Biochemist: The target is a DUF4440 domain-containing protein from Paenibacillus, with this sequence: MKHLLLLLAWLLAIQPVTTPEAVAKPAHANQAAPNHFPSKVSLLTHAFEKLMALEPSLDSKMQFISLDWQMTDWKLSEDERNELIEHFHTKYGVEILFDSYHQLKEKNKQDPKTNSLYGILLNIEKLEIHSPESVTVIGGKYRSPLGAAGFTATWKKTKDGWEVVKVTDHWIS

The starting nanobody, numbered sequentially along its chain, is: QVQLQESGGGLVQAGGSLRLSCAASGSISSLSRITWYRQAPGKQREWVATMLSSSIIFYASSVEGRFTLSRDNAKNTVYLQMNSLKPEDTAVYYCNLLQDFTEYWGQGTQVTVSS

Here is the predicted structure of the unmutated complex.
């Protein structure tokens, strides 16, 4: 038992994952961003997209995506929150929420028999800003007690946009 | 390497409470995942609870509302508070830690709930 679980953990050791840098914009308008610190919404969008890309099998019949960064000190204006909603709703076609795990439970978004969520929770637990060009994200994608994945990953801002340069922890529940 | 030692098990009457501890010999990373399993005689090991982050803790439906998983990083210790215990909670309880792509298991602690 212990050796089998250990082997699975080693097999899940993951190489850096590359995601598209462009948010859901027209493909023909893909120019490199100016070389200065991007907005908070841009970084959160990129980080949530990277989390959403984890374990696509968790997406089956999802009714929502909840974007949760409440454990961070970052605050977004109503317009900035609407940017996140528009991006994820346009791309995934489901309701977009800003609820934590606890809030989802209180709103009956979890099956009480199985403890599975009716949708996906994307949670950023911590953002460590090392510089305007280097950010470490600790976060996860959660569907159920046995259906989750997460990482600690570092983004670096380049002339071509944000790129994941390091993954120090990648796990699948 | 990290070694895990469970403690706090014992005999308790139904309706009672126990607090299990899982002490680590080394530092527990804030990025580690912590799971409790249990195994009753003649049965397969059963998942009890997993802490995936400080704010995301999943519980098996059989223990939801009765058990609470927590951690104290300063003491390198994980806790499972078990309230309203039932005879069906009788089992050996195992602490599991996934840290730096390595999985660590404790040797287990016996919990016996009498009616």
């Amino acid at each position: 038992m212990k050796h089998l679980l250990l082997l699975l953990a080693w097999l899940l050791a993951i190489q850096p994952v590359t995601t598209p840098e462009a948010v859901a914009k027209p493909a023909h308008a893909n120019q490199a961003a100016p070389n200065h610190f991007p907005s908070k919404v841009s970084l959160l969008t990129h980080a949530f997209e990277k989390l959403m890309a984890l374990e696509p099998s968790l997406d089956s019949k999802m009714q929502f995506i909840s974007l949760d960064w409440q454990m961070t000190d970052w605050k977004l204006s109503e317009d900035e929150r609407n940017e996140l909603i528009e991006h994820f709703h346009t791309k995934y076609g489901v309701e977009i929420l800003f609820d934590s795990y606890h809030q989802l439970k209180e709103k009956n978004k979890q099956d009480p028999k199985t403890n599975s969520l009716y949708g996906i929770l994307l949670n950023i637990e911590k953002l460590e800003i090392h510089s305007p060009e280097s950010v470490t994200v600790i976060g996860g994608k959660y569907r159920s007690p046995l259906g989750a994945a997460g990482f600690t990953a570092t983004w670096k801002k380049t002339k071509d946009g944000w790129e994941v340069v390091k993954v120090t922890d990648h796990w699948i529940s | 390497q990290v070694q895990l030692q469970e403690s706090g098990g014992g005999l308790v009457q139904a309706g009672g409470s126990l607090r299990l501890s899982c002490a680590a010999s080394g530092s527990i990373s804030s990025l580690s995942r912590i799971t409790w399993y249990r195994q009753a005689p003649g049965k397969q090991r059963e998942w009890v609870a997993t802490m995936l982050s400080s704010s995301i803790i999943f519980y098996a439906s059989s223990v939801e509302g009765r058990f609470t998983l927590s951690r104290d990083n300063a003491k390198n210790t994980v806790y499972l508070q078990m309230n309203s215990l039932k005879p069906e909670d009788t089992a050996v309880y195992y602490c599991n830690l996934l840290q730096d792509f390595t999985e660590y298991w404790g040797q287990g602690t016996q919990v016996t709930v009498s009616s």

Structural biologist: Every structure and outcome here reflects a computed picture of the interface rather than an experimental measurement.

Biochemist: The first step is S30→M in the binder's CDR1, where serine has no stable contact with the target. What happens?

Structural biologist: Computed binding goes up, and M30 enters the template. Methionine lies against target E125, K126 and I138, probably because its long, flexible side chain reaches nonpolar surface that serine cannot.

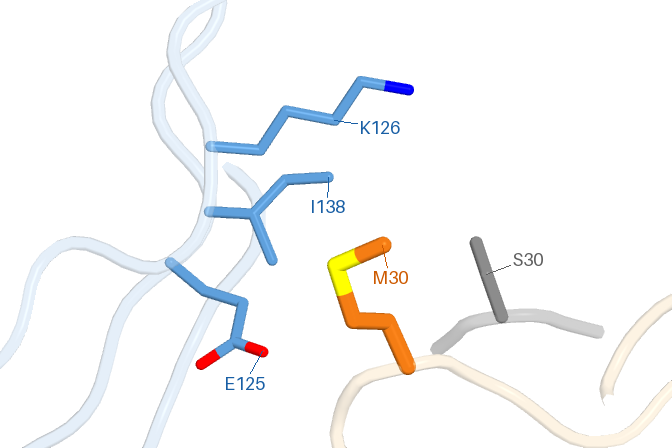
S30→M beside target E125, K126 and I138, with the old side chain gray, the new one orange and target residues blue. These views use one predicted model apiece and draw its polar contacts as dashes; the discussion ignores those that don't recur across predictions.

Biochemist: In CDR3, binder D100 sits near another negative charge, target D169. What about D100→R?

Structural biologist: It comes out ahead in the prediction and is kept. Arginine forms a salt bridge with D169, and binder L52 gains contact with target P145. Replacing repulsion with attraction is the likely benefit.

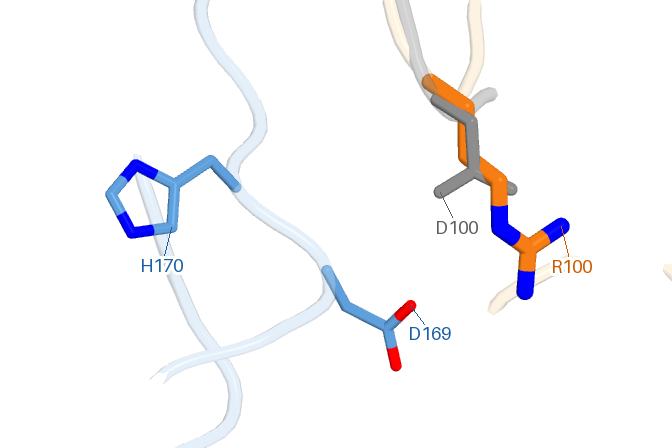
D100→R with target D169 and H170.

Biochemist: Binder S53, in CDR2, only grazes target E125 and Y142. How does S53→T fare?

Structural biologist: It is predicted to weaken binding greatly, so serine stays. Threonine rests more fully against both residues, but binder L52 loses target P145, and binder S54 loses its hydrogen bond to E125. The added methyl group may displace neighboring parts of the loop.

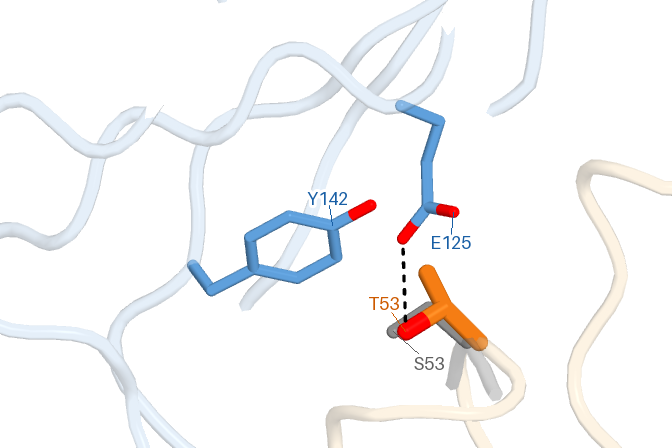
S53→T with target E125 and Y142.

Biochemist: Binder L31, in CDR1, nestles against target I138, G139, G150 and F151. What does L31→W do?

Structural biologist: Computed binding drops sharply. Tryptophan keeps I138, touches target D169 and W171, and hydrogen-bonds to T152, but it leaves the glycines and F151. Binder M30 also loses target E125. The ring seems too large for the spot that leucine occupies.

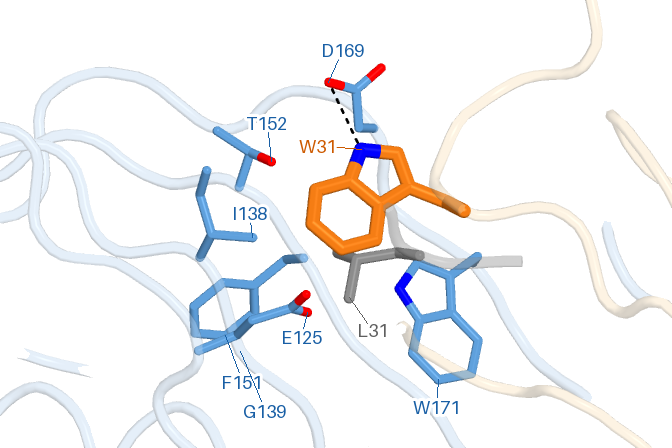
L31→W with target residues including I138, T152, D169 and W171.

Biochemist: In CDR2, binder F58 contacts target Y101, Q110, N115, S144 and P145. And with F58→I?

Structural biologist: The design falls far behind the template in the prediction. Isoleucine retains Y101, N115 and P145 but loses Q110 and S144. Binder S55 gains target M71 and a hydrogen bond to E125, while binder M30 loses target E125 and K126, and binder R33 loses target L146. A branched side chain probably cannot cover this surface as a flat ring does.

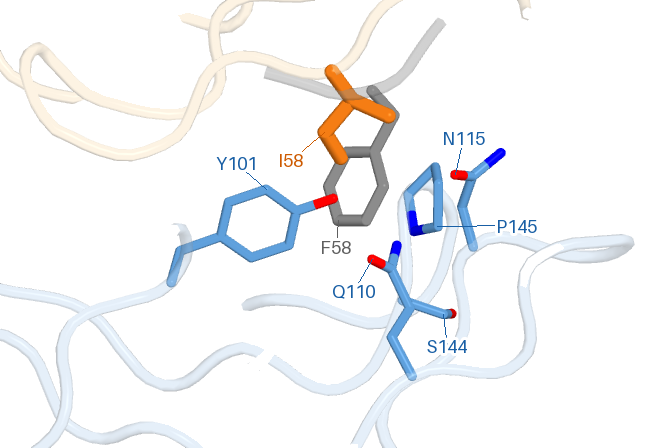
F58→I with target Y101, Q110, N115, S144 and P145.

Biochemist: Back to the binder's leucine on the target patch around I138 and F151. What comes of L31→E?

Structural biologist: It is predicted to weaken binding severely. Glutamate leaves that patch and lies against target D169, while binder M30 loses target E125, K126 and I138. Lost hydrophobic contact and repulsion between the acids probably both contribute.

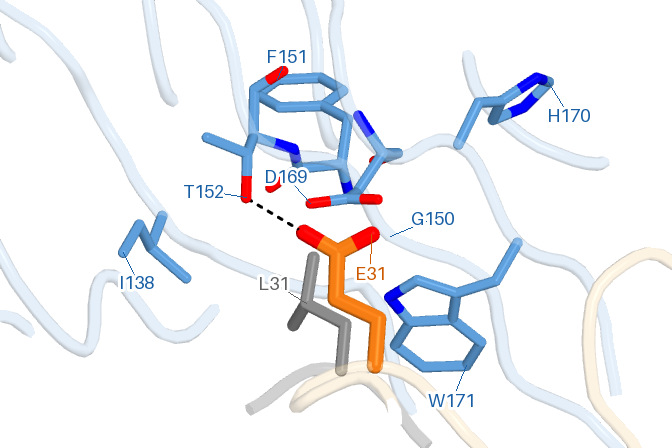
L31→E with target residues including I138, F151 and D169.

Biochemist: Its CDR1 neighbor, S32, just brushes target W171. How does S32→F turn out?

Structural biologist: Computed binding goes down steeply, and the change is dropped. Phenylalanine finds no lasting partner. Binder Y59 gains a backbone hydrogen bond to target N115, but binder M30 again loses its contacts, suggesting that the bulk unsettles CDR1 in this template.

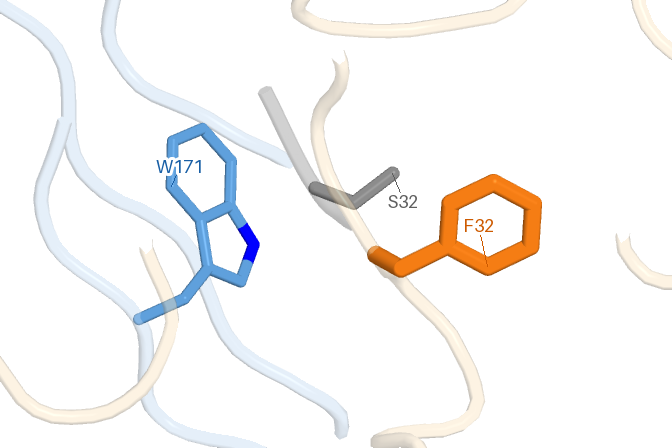
S32→F with target W171.

Biochemist: Binder L52, in CDR2, touches target Y142, P145 and W171. What follows from L52→F?

Structural biologist: It is predicted to strengthen binding greatly, and F52 joins M30 and R100 in the template. The ring keeps those partners and adds target L146 and A148, apparently filling a hydrophobic space more completely. Hydrogen bonds appear from binder R33 to target S173, from binder T50 to the backbone of P145, and from the backbone of binder Y59 to target N115. There are losses too: binder M30, S54 and F58 let go of target K126, E125 and Q110, respectively.

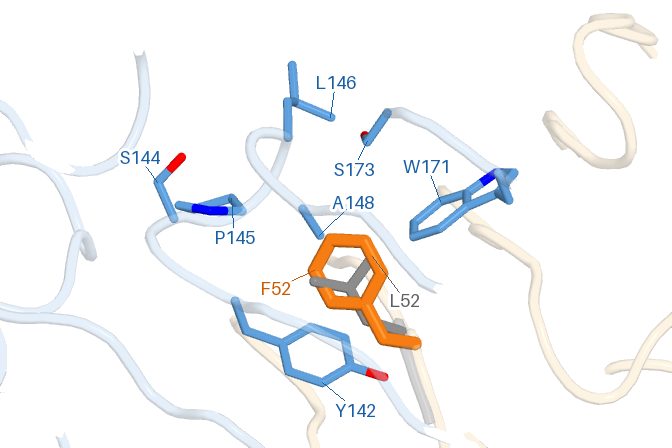
L52→F with target residues including Y142, P145, L146, A148 and W171.

Biochemist: With that ring among target Y142, P145, L146, A148 and W171, what does F52→R do?

Structural biologist: It comes out far behind in the prediction. Arginine touches Y142 and hydrogen-bonds to target S173 and the P145 backbone, but the hydrogen bonds from binder R33, T50 and Y59 disappear. Its polar contacts seem a poor exchange for the ring's nonpolar fit.

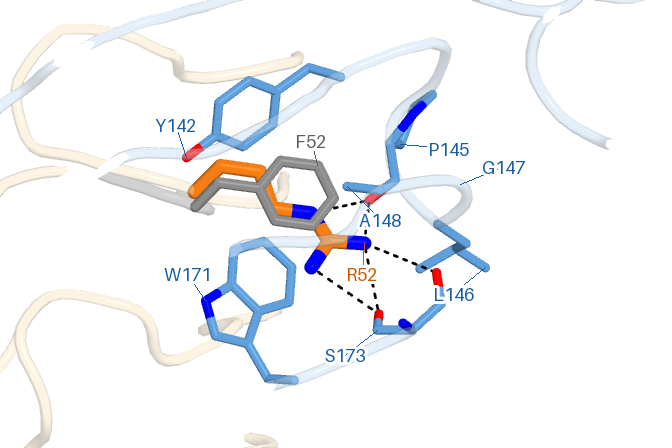
F52→R with target residues including Y142, P145 and S173.

Biochemist: Binder T50, also in CDR2, leans on target P145 and hydrogen-bonds to its backbone. What about T50→L?

Structural biologist: Computed binding falls a long way. Leucine still touches P145 but has no hydroxyl for the bond. Binder R33, W47 and S61 lose their respective contacts with target L146, N115 and P112, although binder M30, F52 and S53 gain others. Both the missing bond and the extra bulk may matter.

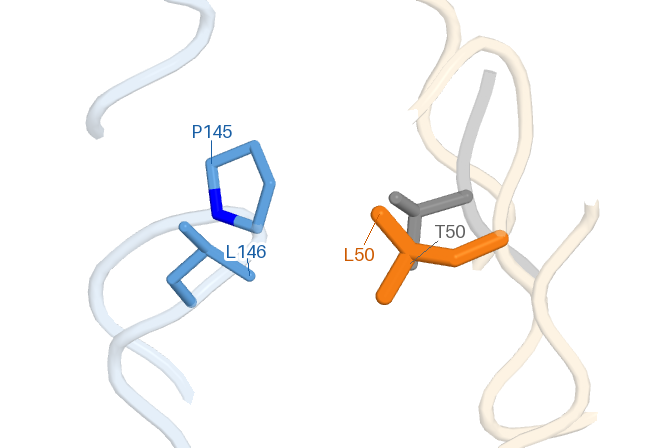
T50→L with target P145 and L146.

Biochemist: Binder S55 in CDR2 makes only glancing contact with target M71, Y101 and E125. How does S55→T compare?

Structural biologist: Predicted binding is about the same, so the template keeps serine. Threonine settles against M71, but that contact apparently adds little.

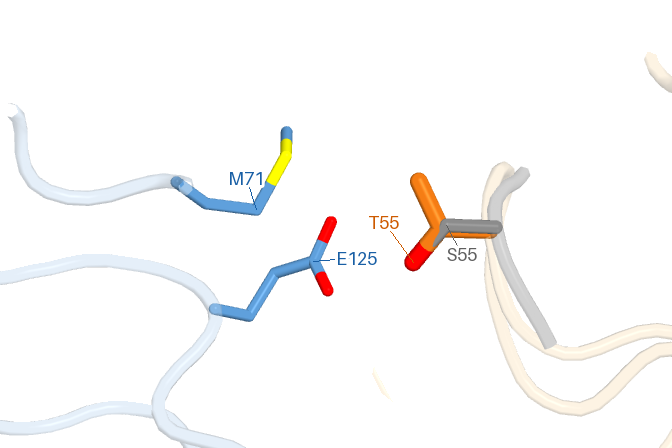
S55→T with target M71 and E125.

Biochemist: S32→F comes up again, now on the template carrying F52, with the serine still skimming target W171. What is the result?

Structural biologist: It comes out roughly level in the prediction and is not adopted. This time the ring lies against target D169 and W171, and binder F52 gains target S173. However, binder M30 and L31 lose target I138, and L31 also loses target F151, so gains and losses may cancel. The same change can fare quite differently on another template.

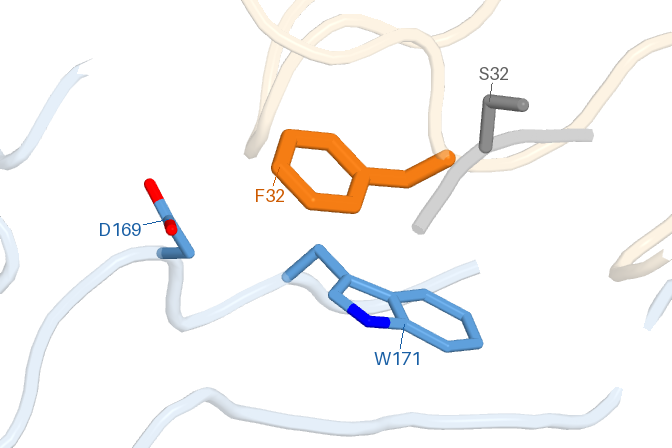
S32→F with target D169 and W171.

Biochemist: And T50→Y, replacing the binder threonine that touches target P145 and bonds to its backbone?

Structural biologist: That is predicted to weaken binding substantially. Tyrosine preserves both interactions, and binder S53 and S54 gain hydrogen bonds to target E125. Yet binder R33 loses target L146 and S173, and binder W47 loses target N115. Taken with leucine, this suggests that larger side chains disturb the neighbors even when the hydrogen bond survives.

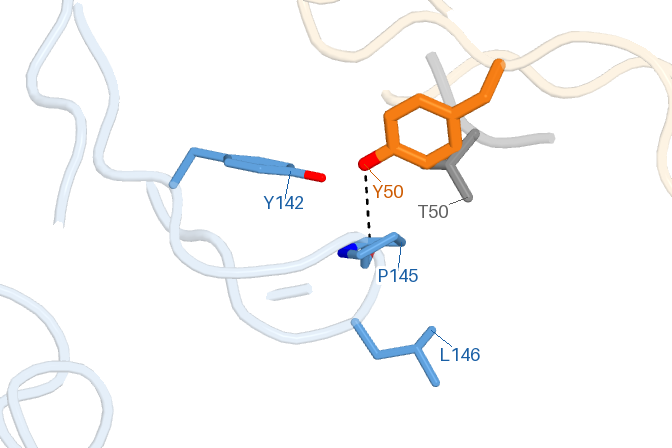
T50→Y with target Y142, P145 and L146.

Biochemist: Binder R100 has its salt bridge to target D169. What happens with R100→H?

Structural biologist: Computed binding hardly moves, and arginine stays. Histidine hydrogen-bonds to D169 instead. The earlier gain may therefore owe more to replacing aspartate with a compatible polar partner than to the salt bridge itself.

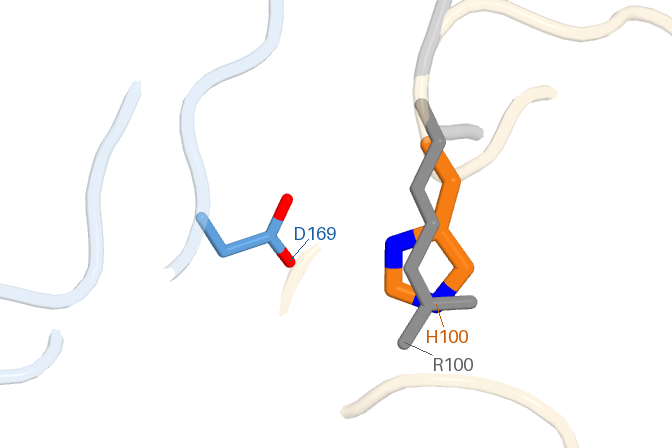
R100→H with target D169.

Biochemist: Next to it in CDR3, F101 rests on target H170, W171 and I172. How does F101→L do?

Structural biologist: The prediction is essentially a tie, leaving the template as it is. Leucine holds H170 and W171 but not I172, while binder M30 regains target K126. An aromatic ring seems dispensable here.

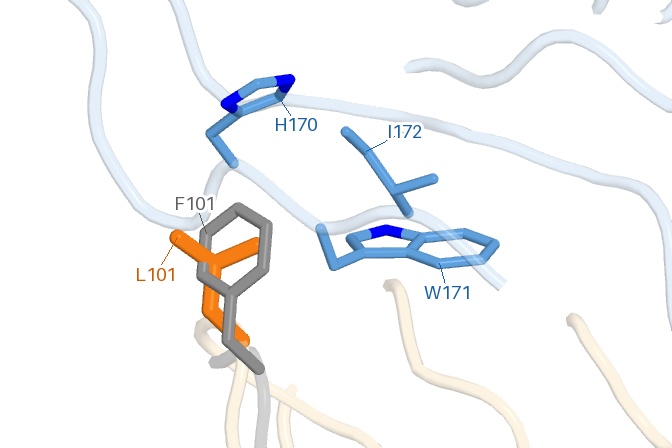
F101→L with target H170, W171 and I172.

Biochemist: Binder S54, in CDR2, now only grazes target E125. What does S54→A do?

Structural biologist: It leaves predicted binding about where it is and is not carried forward. Alanine has no consistent target contact, which suggests that the serine hydroxyl contributes little in this template.

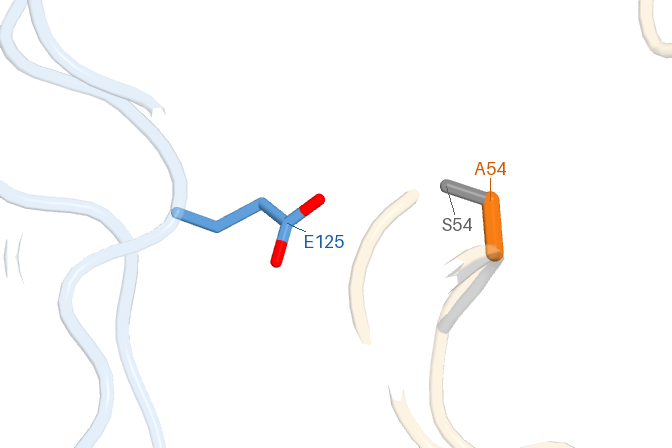
S54→A with target E125.

Biochemist: Binder F58 currently sits against target Y101, N115, S144 and P145. What about F58→Y?

Structural biologist: It comes out behind in the prediction. Tyrosine keeps all those partners, while binder S61 loses its hydrogen bond to the backbone of target P112. The added hydroxyl may be awkward to accommodate, but the ring's own contacts do not explain the decline.

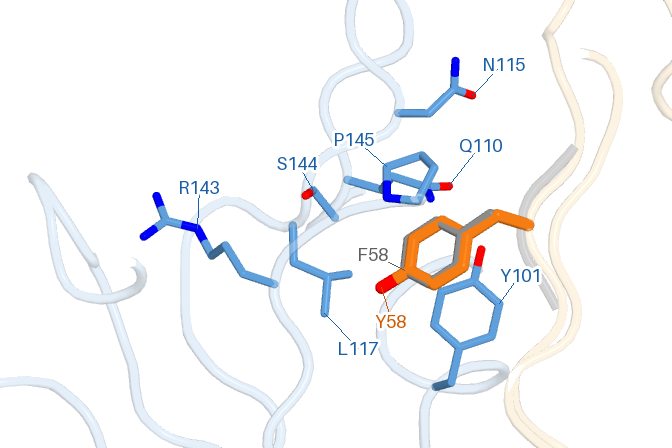
F58→Y with target residues including Y101, N115, S144 and P145.

Biochemist: Binder F52 spans target Y142, P145, L146, A148 and W171. How does F52→V fare?

Structural biologist: Computed binding goes down heavily. Valine reaches only Y142. Binder T50 and S61 lose their hydrogen bonds to the target backbone, though binder S54 regains its bond to target E125. Valine is probably too short to fill the space, so hydrophobic character alone seems insufficient.

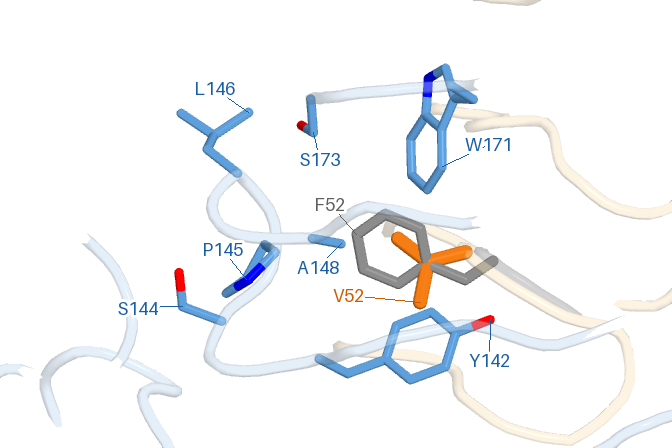
F52→V with target residues including Y142, P145, L146, A148 and W171.

Biochemist: Which design is best overall?

Structural biologist: The template carrying S30→M, D100→R and L52→F. It comes out far ahead of the start in the prediction, with a confidently modelled interface. Its sequence is: QVQLQESGGGLVQAGGSLRLSCAASGSISMLSRITWYRQAPGKQREWVATMFSSSIIFYASSVEGRFTLSRDNAKNTVYLQMNSLKPEDTAVYYCNLLQRFTEYWGQGTQVTVSS

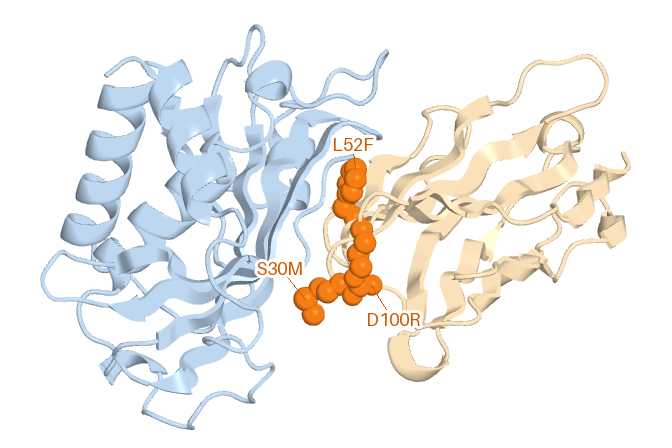
The final complex, with the target pale blue, the binder pale orange and the side chains that differ from the start as orange spheres.

Biochemist: So what does this target want from a binder?

Structural biologist: The predictions favor closely fitted hydrophobic side chains: phenylalanine at binder position 52 among target Y142, P145 and W171, phenylalanine at 58 against target Y101 and P145, and methionine at 30 with leucine at 31 around target I138. They also favor a small hydrogen-bonding threonine at 50, serine over threonine at 53, and arginine or histidine at 100 opposite target D169.

Binder R33, W47, I56 and L98 also line the modelled interface, as does the salt bridge from binder E64 to target K105, but no step tests them. Binder positions 54, 55 and 101 tolerate the modest changes tried.

The predictions disfavor acidic side chains near target D169, extra bulk at binder positions 31 and 50, a short or charged residue at 52, and isoleucine or tyrosine at 58. Phenylalanine at 32 is neutral at best. Throughout, a new contact has to be weighed against what its neighbors lose.